The target is a TIR domain-containing protein from Acinetobacter.

Target sequence: MKIFISYTLRDKTLTSQDFNKIIEQLKGHNIFIHFFNSDIDSHKKIREKILESDILLLVKTELTFQSKWVLDELTIANKAKIPIFFTTIEDIRNH

Starting antibody Fv, with heavy chain (HC) and light chain (LC) each numbered sequentially: VH: QVQLVQSGAEVKKPGASVKVSCKAFGYTFIYYGIHWVRQAPGQGLEWVGHISPGTGKTNYAQKFQGRVTMTRDTSISTAYMELSRLRSDDTAVYYCARTGPYEDELAIWGQGTMVTVSS VL: DIQMTQSPSSVSASVGDRVTIACRASESIDFYLNWYQQRPGKAPQLLITAADDLESGVPSRFSGSGSGTDFTLTINSLQPEDFATYYCQQFYDDPYTFGGGTKLEIK

Co-folded model of the target and the binder:
């Protein structure tokens, strides 16, 4: 399954260890996390990655819904009828 | 406080290379992209490229492909830009600037490094 | 590459004036546009991100608008410190590209 991970770093709570836990928890799937692919810094290319995905997984933090970029990604997924799922930093760290 | 501190001015001859450093302070270096932007005297801003300090992956403007190399040393929170085969039209102030992919905050700029290429 | 065209290239104005600077993209960039201010001899400073979001500490006399291909920066009631060069910059697609700049001069 191709999974797009949506998140924000604006509230500075997510760490590289958190992203590594996401990868391990979703082992066996094709995971896109922009943190590990920051050579892809074009919003045009990010839109294409969302459109290629089977689902979008939103990592919720305090400032998630104040991020224009996260809201745009959710809008893209919703218009393309790509299912949106949520997780929290607490869920990631406790598993 | 968050800041970027660049190496000092350089005077080079045509055909030489220059390596500019950009040391980051006050934040976690690997979480934010470093962009390089130059400005020739009396001219506008020109994007040179970008490096991800976490992965070392780079993206260069086509104009600089084959002449520019961007690297970093995460142990000292420092990014580098090397420009080779210098010509007189490479004379410019070179800036490093921090941004992230979802923030696009070129709000943190280094002080600039003047590179003068003259015979 | 996405070309960014600024107009005018320069403008003369007085303290207290209202100034509008235009920026046009060669293709749609949605809202992925920044505005920078550069004072002589200084590094650029980010004023506005995402077309209309003022950065923290930027005076409210600055505002941005537009989407798609046409964008504006407006400065209401110019102050002496506002005489600088202004750049737009798209961040929709690489390479990131800047407008040619608009120099705002005191009349």
């Amino acid at each position: 399954m191709k999974i797009f991970i949506s998140y924000t770093l604006r509230d500075k709570t997510l760490t590289s260890q958190d992203f590594n836990k996401i990868i391990e928890q979703l082992k066996g799937h094709n995971i896109f996390i922009h943190f590990f692919n920051s050579d892809i810094d074009s919003h045009k290319k990010i839109r294409e990655k969302i459109l290629e995905s089977d689902i979008l997984l939103l990592v919720k933090t305090e400032l998630t819904f104040q991020s224009k970029w996260v809201l745009d990604e959710l809008t893209i997924a919703n218009k393309a009828k790509i299912p949106i799922f949520f997780t929290t930093i607490e869920d990631i760290r406790n598993h | 406080q968050v800041q970027l501190v660049q190496s000092g001015a350089e005077v080079k001859k045509p055909g030489a290379s220059v390596k500019v450093s950009c040391k980051a302070f006050g934040y976690t270096f690997i979480y934010y992209g470093i962009h390089w932007v130059r400005q020739a005297p009396g001219q506008g801003l020109e994007w040179v490229g970008h490096i991800s300090p976490g992965t070392g992956k780079t993206n260069y403007a086509q104009k600089f492909q084959g002449r520019v190399t961007m690297t970093r040393d995460t142990s000292i929170s420092t990014a580098y830009m090397e420009l080779s085969r210098l010509r007189s039209d490479d004379t410019a102030v070179y800036y490093c600037a921090r941004t992230g992919p979802y923030e696009d905050e070129l709000a943190i700029w280094g002080q600039g490094t003047m590179v003068t290429v003259s015979s | 590459d996405i070309q960014m065209t600024q107009s005018p290239s320069s403008v003369s104005a007085s303290v207290g004036d209202r100034v509008t600077i235009a920026c046009r993209a060669s293709e749609s960039i949605d809202f992925y546009l920044n505005w920078y201010q550069q004072r002589p001899g200084k590094a650029p400073q980010l004023l506005i991100t995402a077309a209309d979001d003022l950065e923290s500490g930027v005076p409210s006399r600055f505002s941005g608008s537009g989407s798609g291909t046409d964008f504006t920066l407006t400065i209401n009631s110019l102050q002496p410190e506002d005489f600088a060069t202004y750049y737009c910059q798209q961040f929709y697609d690489d390479p990131y590209t800047f407008g040619g700049g608009t120099k705002l001069e005191i009349k």

The structures here are computed rather than measured, so read every effect on binding as a prediction.

The first trial puts isoleucine in place of HC Pro101 and proline in place of HC Tyr102. The predicted verdict on binding: about steady. HC position 101 trades contact with the target's His34 and a backbone hydrogen bond to His43 for contact with Leu9. The new proline still touches target Trp69 but, unlike the tyrosine, misses His34. Gains and losses may offset each other, and the starting design remains the current lead.

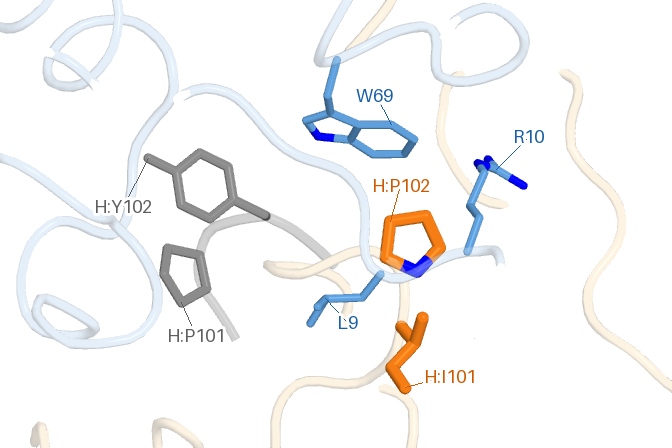
Isoleucine in place of HC Pro101 and proline in place of HC Tyr102, with old side chains gray, new ones orange, and target Leu9, Arg10 and Trp69 blue. Only one of the repeated predictions is pictured each time, with dashes for its possible hydrogen bonds; the text goes by what most predictions agree on, which may be fewer bonds.

With leucine in place of HC Asp104, the target is predicted to be bound better than by the current lead. The aspartate forms hydrogen bonds to target His43 and Trp69, whereas leucine nestles among His34, Asp41, Ser42 and Trp69. A site bordered by aromatic rings and an acid probably suits a nonpolar side chain better than a negative charge. The substitution is carried forward.

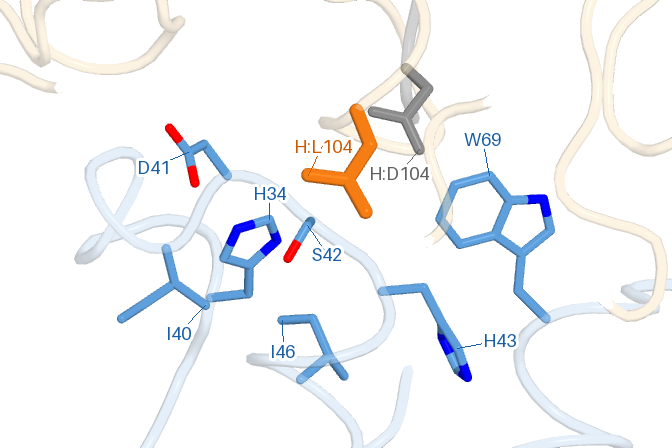
Leucine in place of HC Asp104, among target His34, Asp41, Ser42, His43 and Trp69.

Given tyrosine in place of LC Asp30, the variant is expected to roughly equal the current lead in binding. The substitution removes a negative charge near target Asp72 and lays a ring against Arg47. That looks favorable, but HC contacts with the target's Tyr7, Arg10 and Ser16 disappear, perhaps cancelling the benefit. The current lead stands.

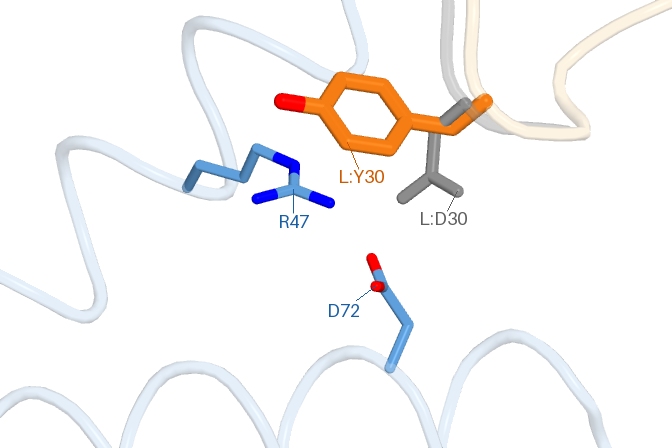
Tyrosine in place of LC Asp30, with target Arg47 and Asp72.

With serine in place of HC Tyr102, the modeled complex seems more loosely bound. In the current lead, the tyrosine lies against target Arg10 and Trp69 and hydrogen-bonds to the arginine. Serine touches and hydrogen-bonds to Trp69 but lets go of Arg10, while HC Leu104 loses target His34. A small polar side chain may offer too little surface here, and the tyrosine stays.

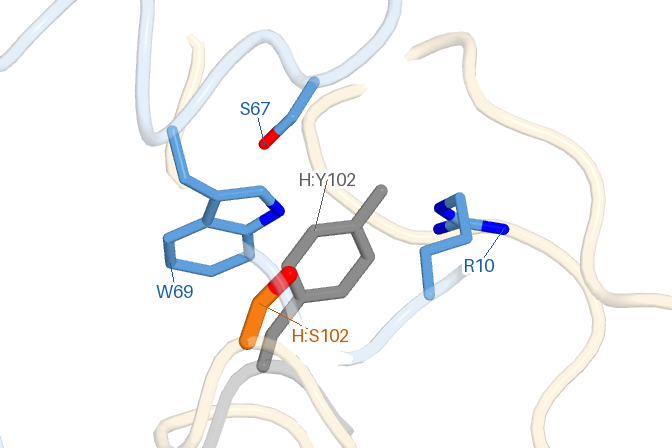
Serine in place of HC Tyr102, with target Arg10, Ser67 and Trp69.

Leucine in place of LC Asp93 greatly decreases the binder's predicted affinity. The aspartate rests against target Lys44 and forms a salt bridge with it. The variant cannot be placed reliably on the target, so its contacts are unknown, although losing that charge pair is a plausible cause. The substitution is dropped.

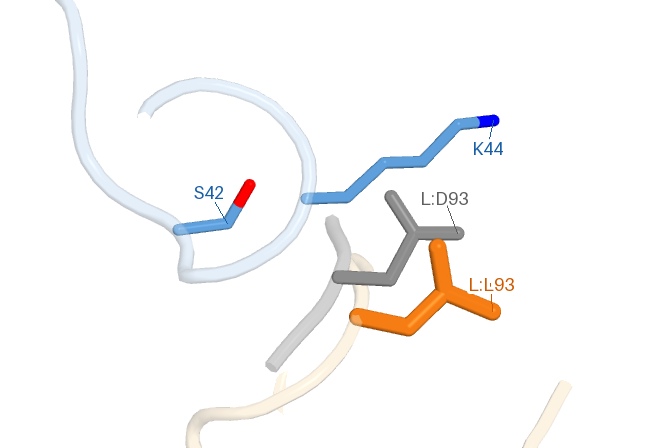
Leucine in place of LC Asp93, with target Ser42 and Lys44.

With glutamate in place of HC Pro101, computed binding is roughly maintained. Both side chains touch target Leu9 and Arg10, and glutamate adds a salt bridge to the arginine, though HC Tyr102 no longer lies against it. A new charge pair often gains little, because both partners must shed water to form it. The current lead is unchanged.

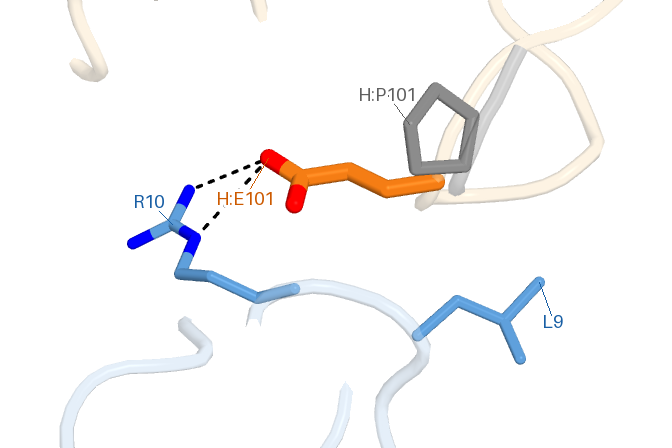
Glutamate in place of HC Pro101, beside target Leu9 and Arg10.

For lysine in place of HC Leu104, the predicted verdict is that binding worsens. Lysine keeps contact with target Trp69 and hydrogen-bonds to the backbone of Asp41, but gives up the leucine's close fit against His34, Asp41 and Ser42. Since both an acid and a base trail leucine, nonpolar packing appears to matter more here than charge. Leucine is retained.

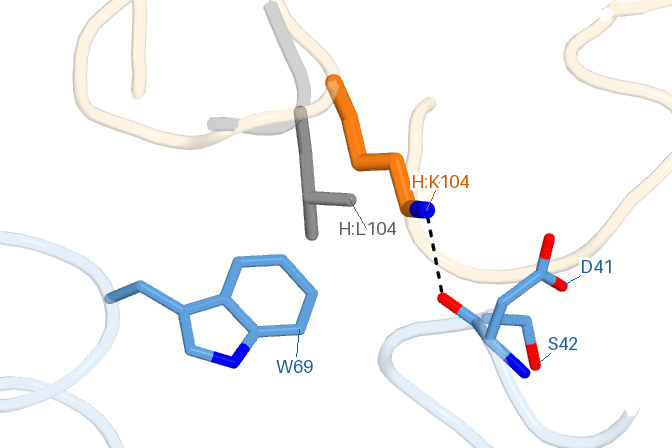
Lysine in place of HC Leu104, with target Asp41, Ser42 and Trp69.

With proline in place of LC Tyr32 and tyrosine in place of LC Phe91, the target is predicted to be bound about as well as by the current lead. Proline loses hydrogen bonds to target His43 and Asp72 but still touches His43 and Trp69. The new tyrosine preserves the phenylalanine's backbone hydrogen bond with His43 and its contact with Trp69. The conserved packing may explain the tolerance. Neither substitution is kept.

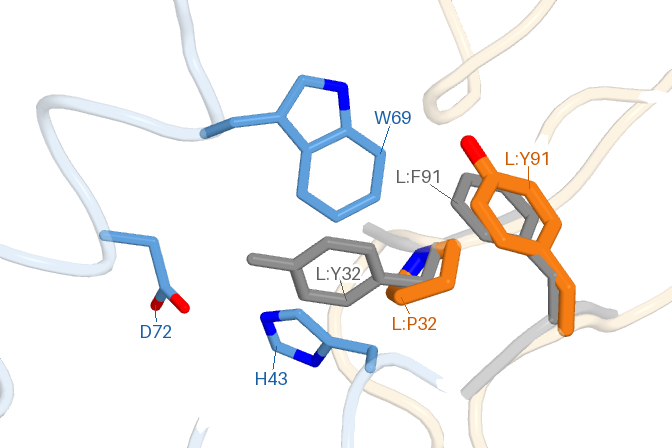
Proline in place of LC Tyr32 and tyrosine in place of LC Phe91, with target His43, Trp69 and Asp72.

Given threonine in place of LC Asp94, the variant is expected to surpass the current lead in binding. The aspartate forms a salt bridge with target Lys45 but also sits near the negative Asp41. Neutral threonine settles against Asp41, and HC Ser52 gains contact with target Ser38. Relieving the repulsion seems to be worth more than the salt bridge, and this variant becomes the current lead.

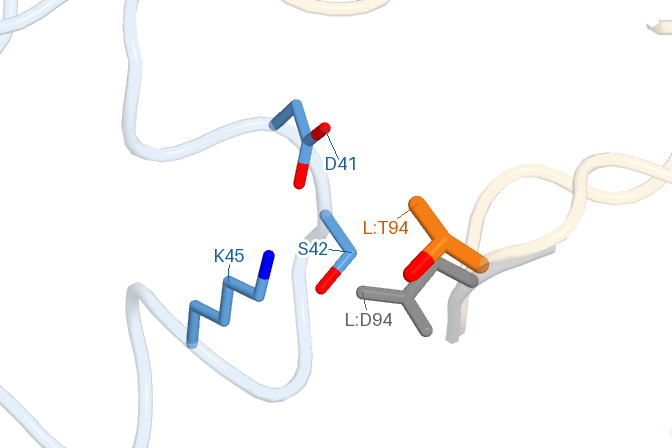
Threonine in place of LC Asp94, with target Asp41, Ser42 and Lys45.

With alanine in place of HC Asn59 and serine in place of HC Leu104, the modeled complex seems far more loosely bound. Alanine loses the asparagine's hydrogen bond to target Asp41 and hardly reaches it. Serine offers a hydrogen bond to target His43 where leucine fills the space among His34, Asp41, Ser42, His43 and Trp69. The result fits a need for nonpolar bulk at HC position 104, but either substitution could contribute. Both are discarded.

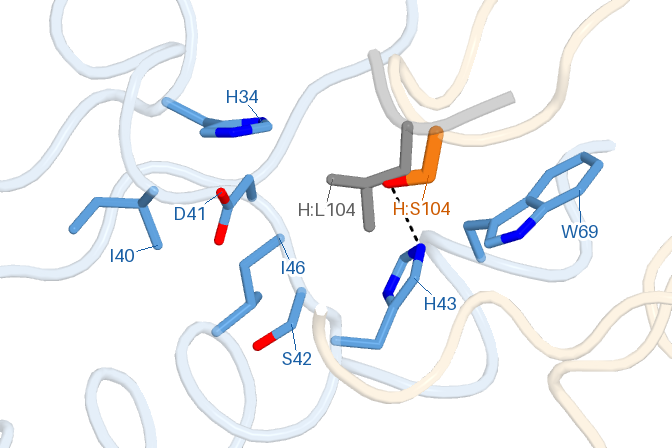
Serine in place of HC Leu104, among target His34, Asp41, Ser42, His43 and Trp69.

Together, proline in place of HC Tyr102 and tyrosine in place of LC Asp30 increase the binder's predicted affinity. HC position 102 shifts from the target's Arg10 and Trp69 to Tyr7 and Leu9, and neighboring HC Pro101 gains target His34 and Phe35. LC Tyr30 again removes the charge near target Asp72 and leans on Arg47. Each substitution has appeared in a neutral trial on an earlier lead, so the benefit may depend on context, and neither earns the credit alone. Both are carried forward.

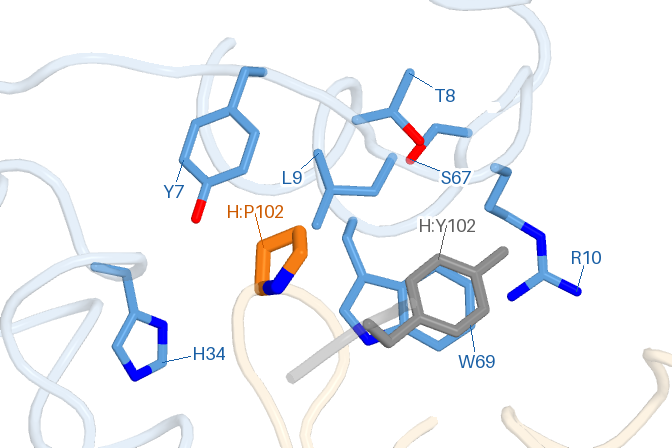
Proline in place of HC Tyr102, with target Tyr7, Leu9, Arg10, His34 and Trp69.

With tryptophan in place of HC His50 and tyrosine in place of LC Thr49, computed binding is sharply reduced. Tryptophan extends the histidine's contact with target Asp41 to Asp39. The tyrosine, at a framework position, presses on target Trp69, which threonine only grazes. Meanwhile, HC Tyr31 loses target Ser16 and Phe35, and HC Pro101 loses His34. One or both larger rings may push the binder out of its fit, and neither is kept.

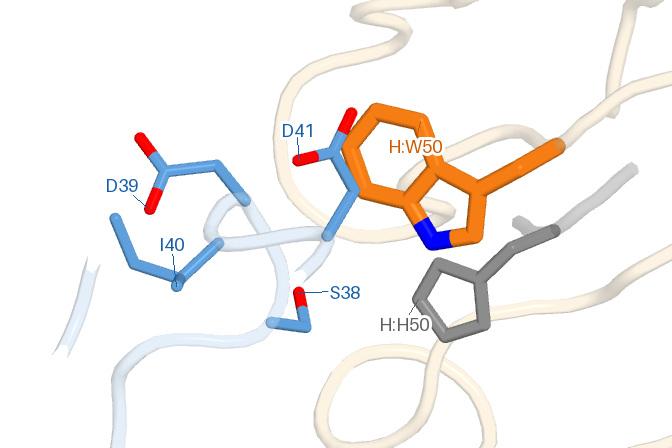
Tryptophan in place of HC His50, with target Ser38, Asp39, Ile40 and Asp41.

For asparagine in place of HC Ser52 and lysine in place of LC Thr94, the predicted verdict is much weaker binding. Asparagine keeps a hydrogen bond to target Ser38, while its packing moves from Asp39 to Ser38. Lysine forms a salt bridge with target Asp41, which threonine now only brushes. Elsewhere, HC Asn59 loses its hydrogen bond to that aspartate, but other polar contacts appear, so the contacts do not readily explain so large a drop. The current lead stands.

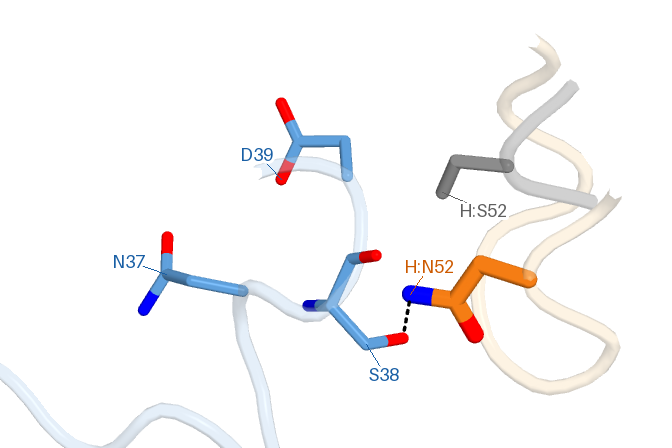
Asparagine in place of HC Ser52, with target Asn37, Ser38 and Asp39.

With tyrosine in place of LC Ala50, the target is predicted to be bound better than by the current lead. Tyrosine keeps the alanine's backbone hydrogen bond to target Lys68 and its contact with Trp69, while also lying against Lys68 and hydrogen-bonding to His43. HC Glu103 gains a salt bridge with target Arg10. The ring probably fills available space without displacing its neighbors, and the substitution is adopted.

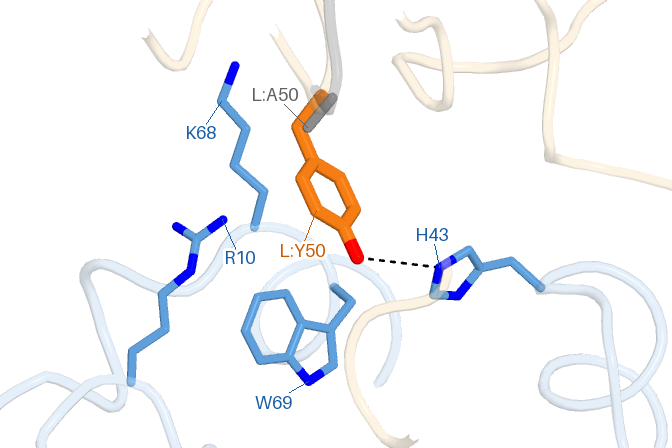
Tyrosine in place of LC Ala50, with target Arg10, His43, Lys68 and Trp69.

Given asparagine in place of LC Phe31, the variant is expected to fall short of the current lead in binding. Phenylalanine covers target Lys68 and Asp72, whereas asparagine scarcely reaches Asp72. LC Tyr32 picks up target Arg47, but HC contacts with target Ser16 and Asp39 are lost. The broad ring likely supplies packing that a small amide cannot, so phenylalanine stays.

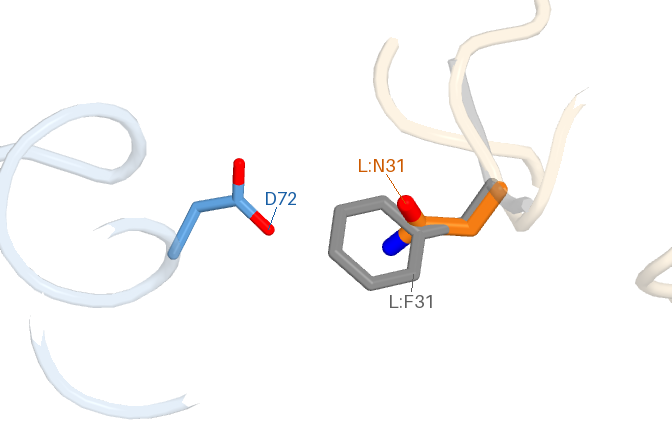
Asparagine in place of LC Phe31, beside target Asp72.

The best design overall has proline in place of HC Tyr102, leucine in place of HC Asp104, tyrosine in place of both LC Asp30 and LC Ala50, and threonine in place of LC Asp94. It is predicted to bind far better than the starting design, and its interface is modeled with confidence.

Final sequence: VH: QVQLVQSGAEVKKPGASVKVSCKAFGYTFIYYGIHWVRQAPGQGLEWVGHISPGTGKTNYAQKFQGRVTMTRDTSISTAYMELSRLRSDDTAVYYCARTGPPELELAIWGQGTMVTVSS VL: DIQMTQSPSSVSASVGDRVTIACRASESIYFYLNWYQQRPGKAPQLLITYADDLESGVPSRFSGSGSGTDFTLTINSLQPEDFATYYCQQFYDTPYTFGGGTKLEIK

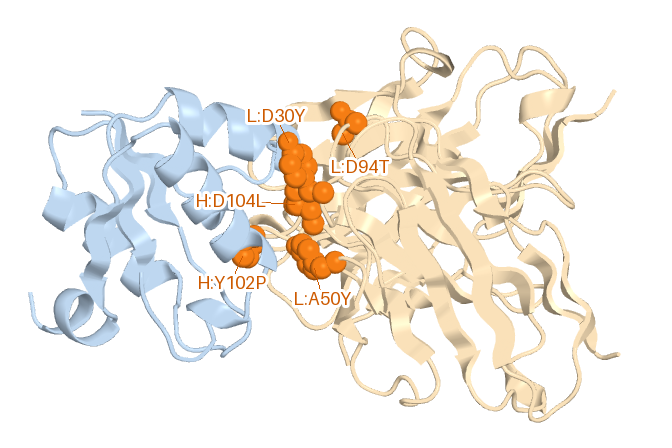
The whole final complex, with the target pale blue, the binder pale orange, and side chains that differ from the start as orange spheres.

For this target, the predictions favor nonpolar packing from the third HC binding loop. Leucine at HC position 104, against target His34 and the stretch from Asp41 to His43, outperforms both charged alternatives tried. Prolines at HC positions 101 and 102 cover the target's Tyr7, Leu9, His34, Phe35 and Trp69, although HC position 101 tolerates other residues in earlier leads. Aromatic rings are preferred at LC positions 31 and 50, around target Lys68, and LC Tyr30 meets target Arg47, with a gain seen only alongside HC Pro102.

The favored charges depend closely on position: an acid at LC position 93 to pair with target Lys44, but neutral threonine at LC position 94, near target Asp41. HC His50, Ser52 and Asn59 provide polar partners for the target loop from Ser38 to Asp41, and each paired substitution that alters one of them fares much worse, though none is tested alone. The predictions argue against placing acids beside target Asp41, exchanging well-packed side chains for small polar ones, and adding bulk or salt bridges at the expense of contacts elsewhere.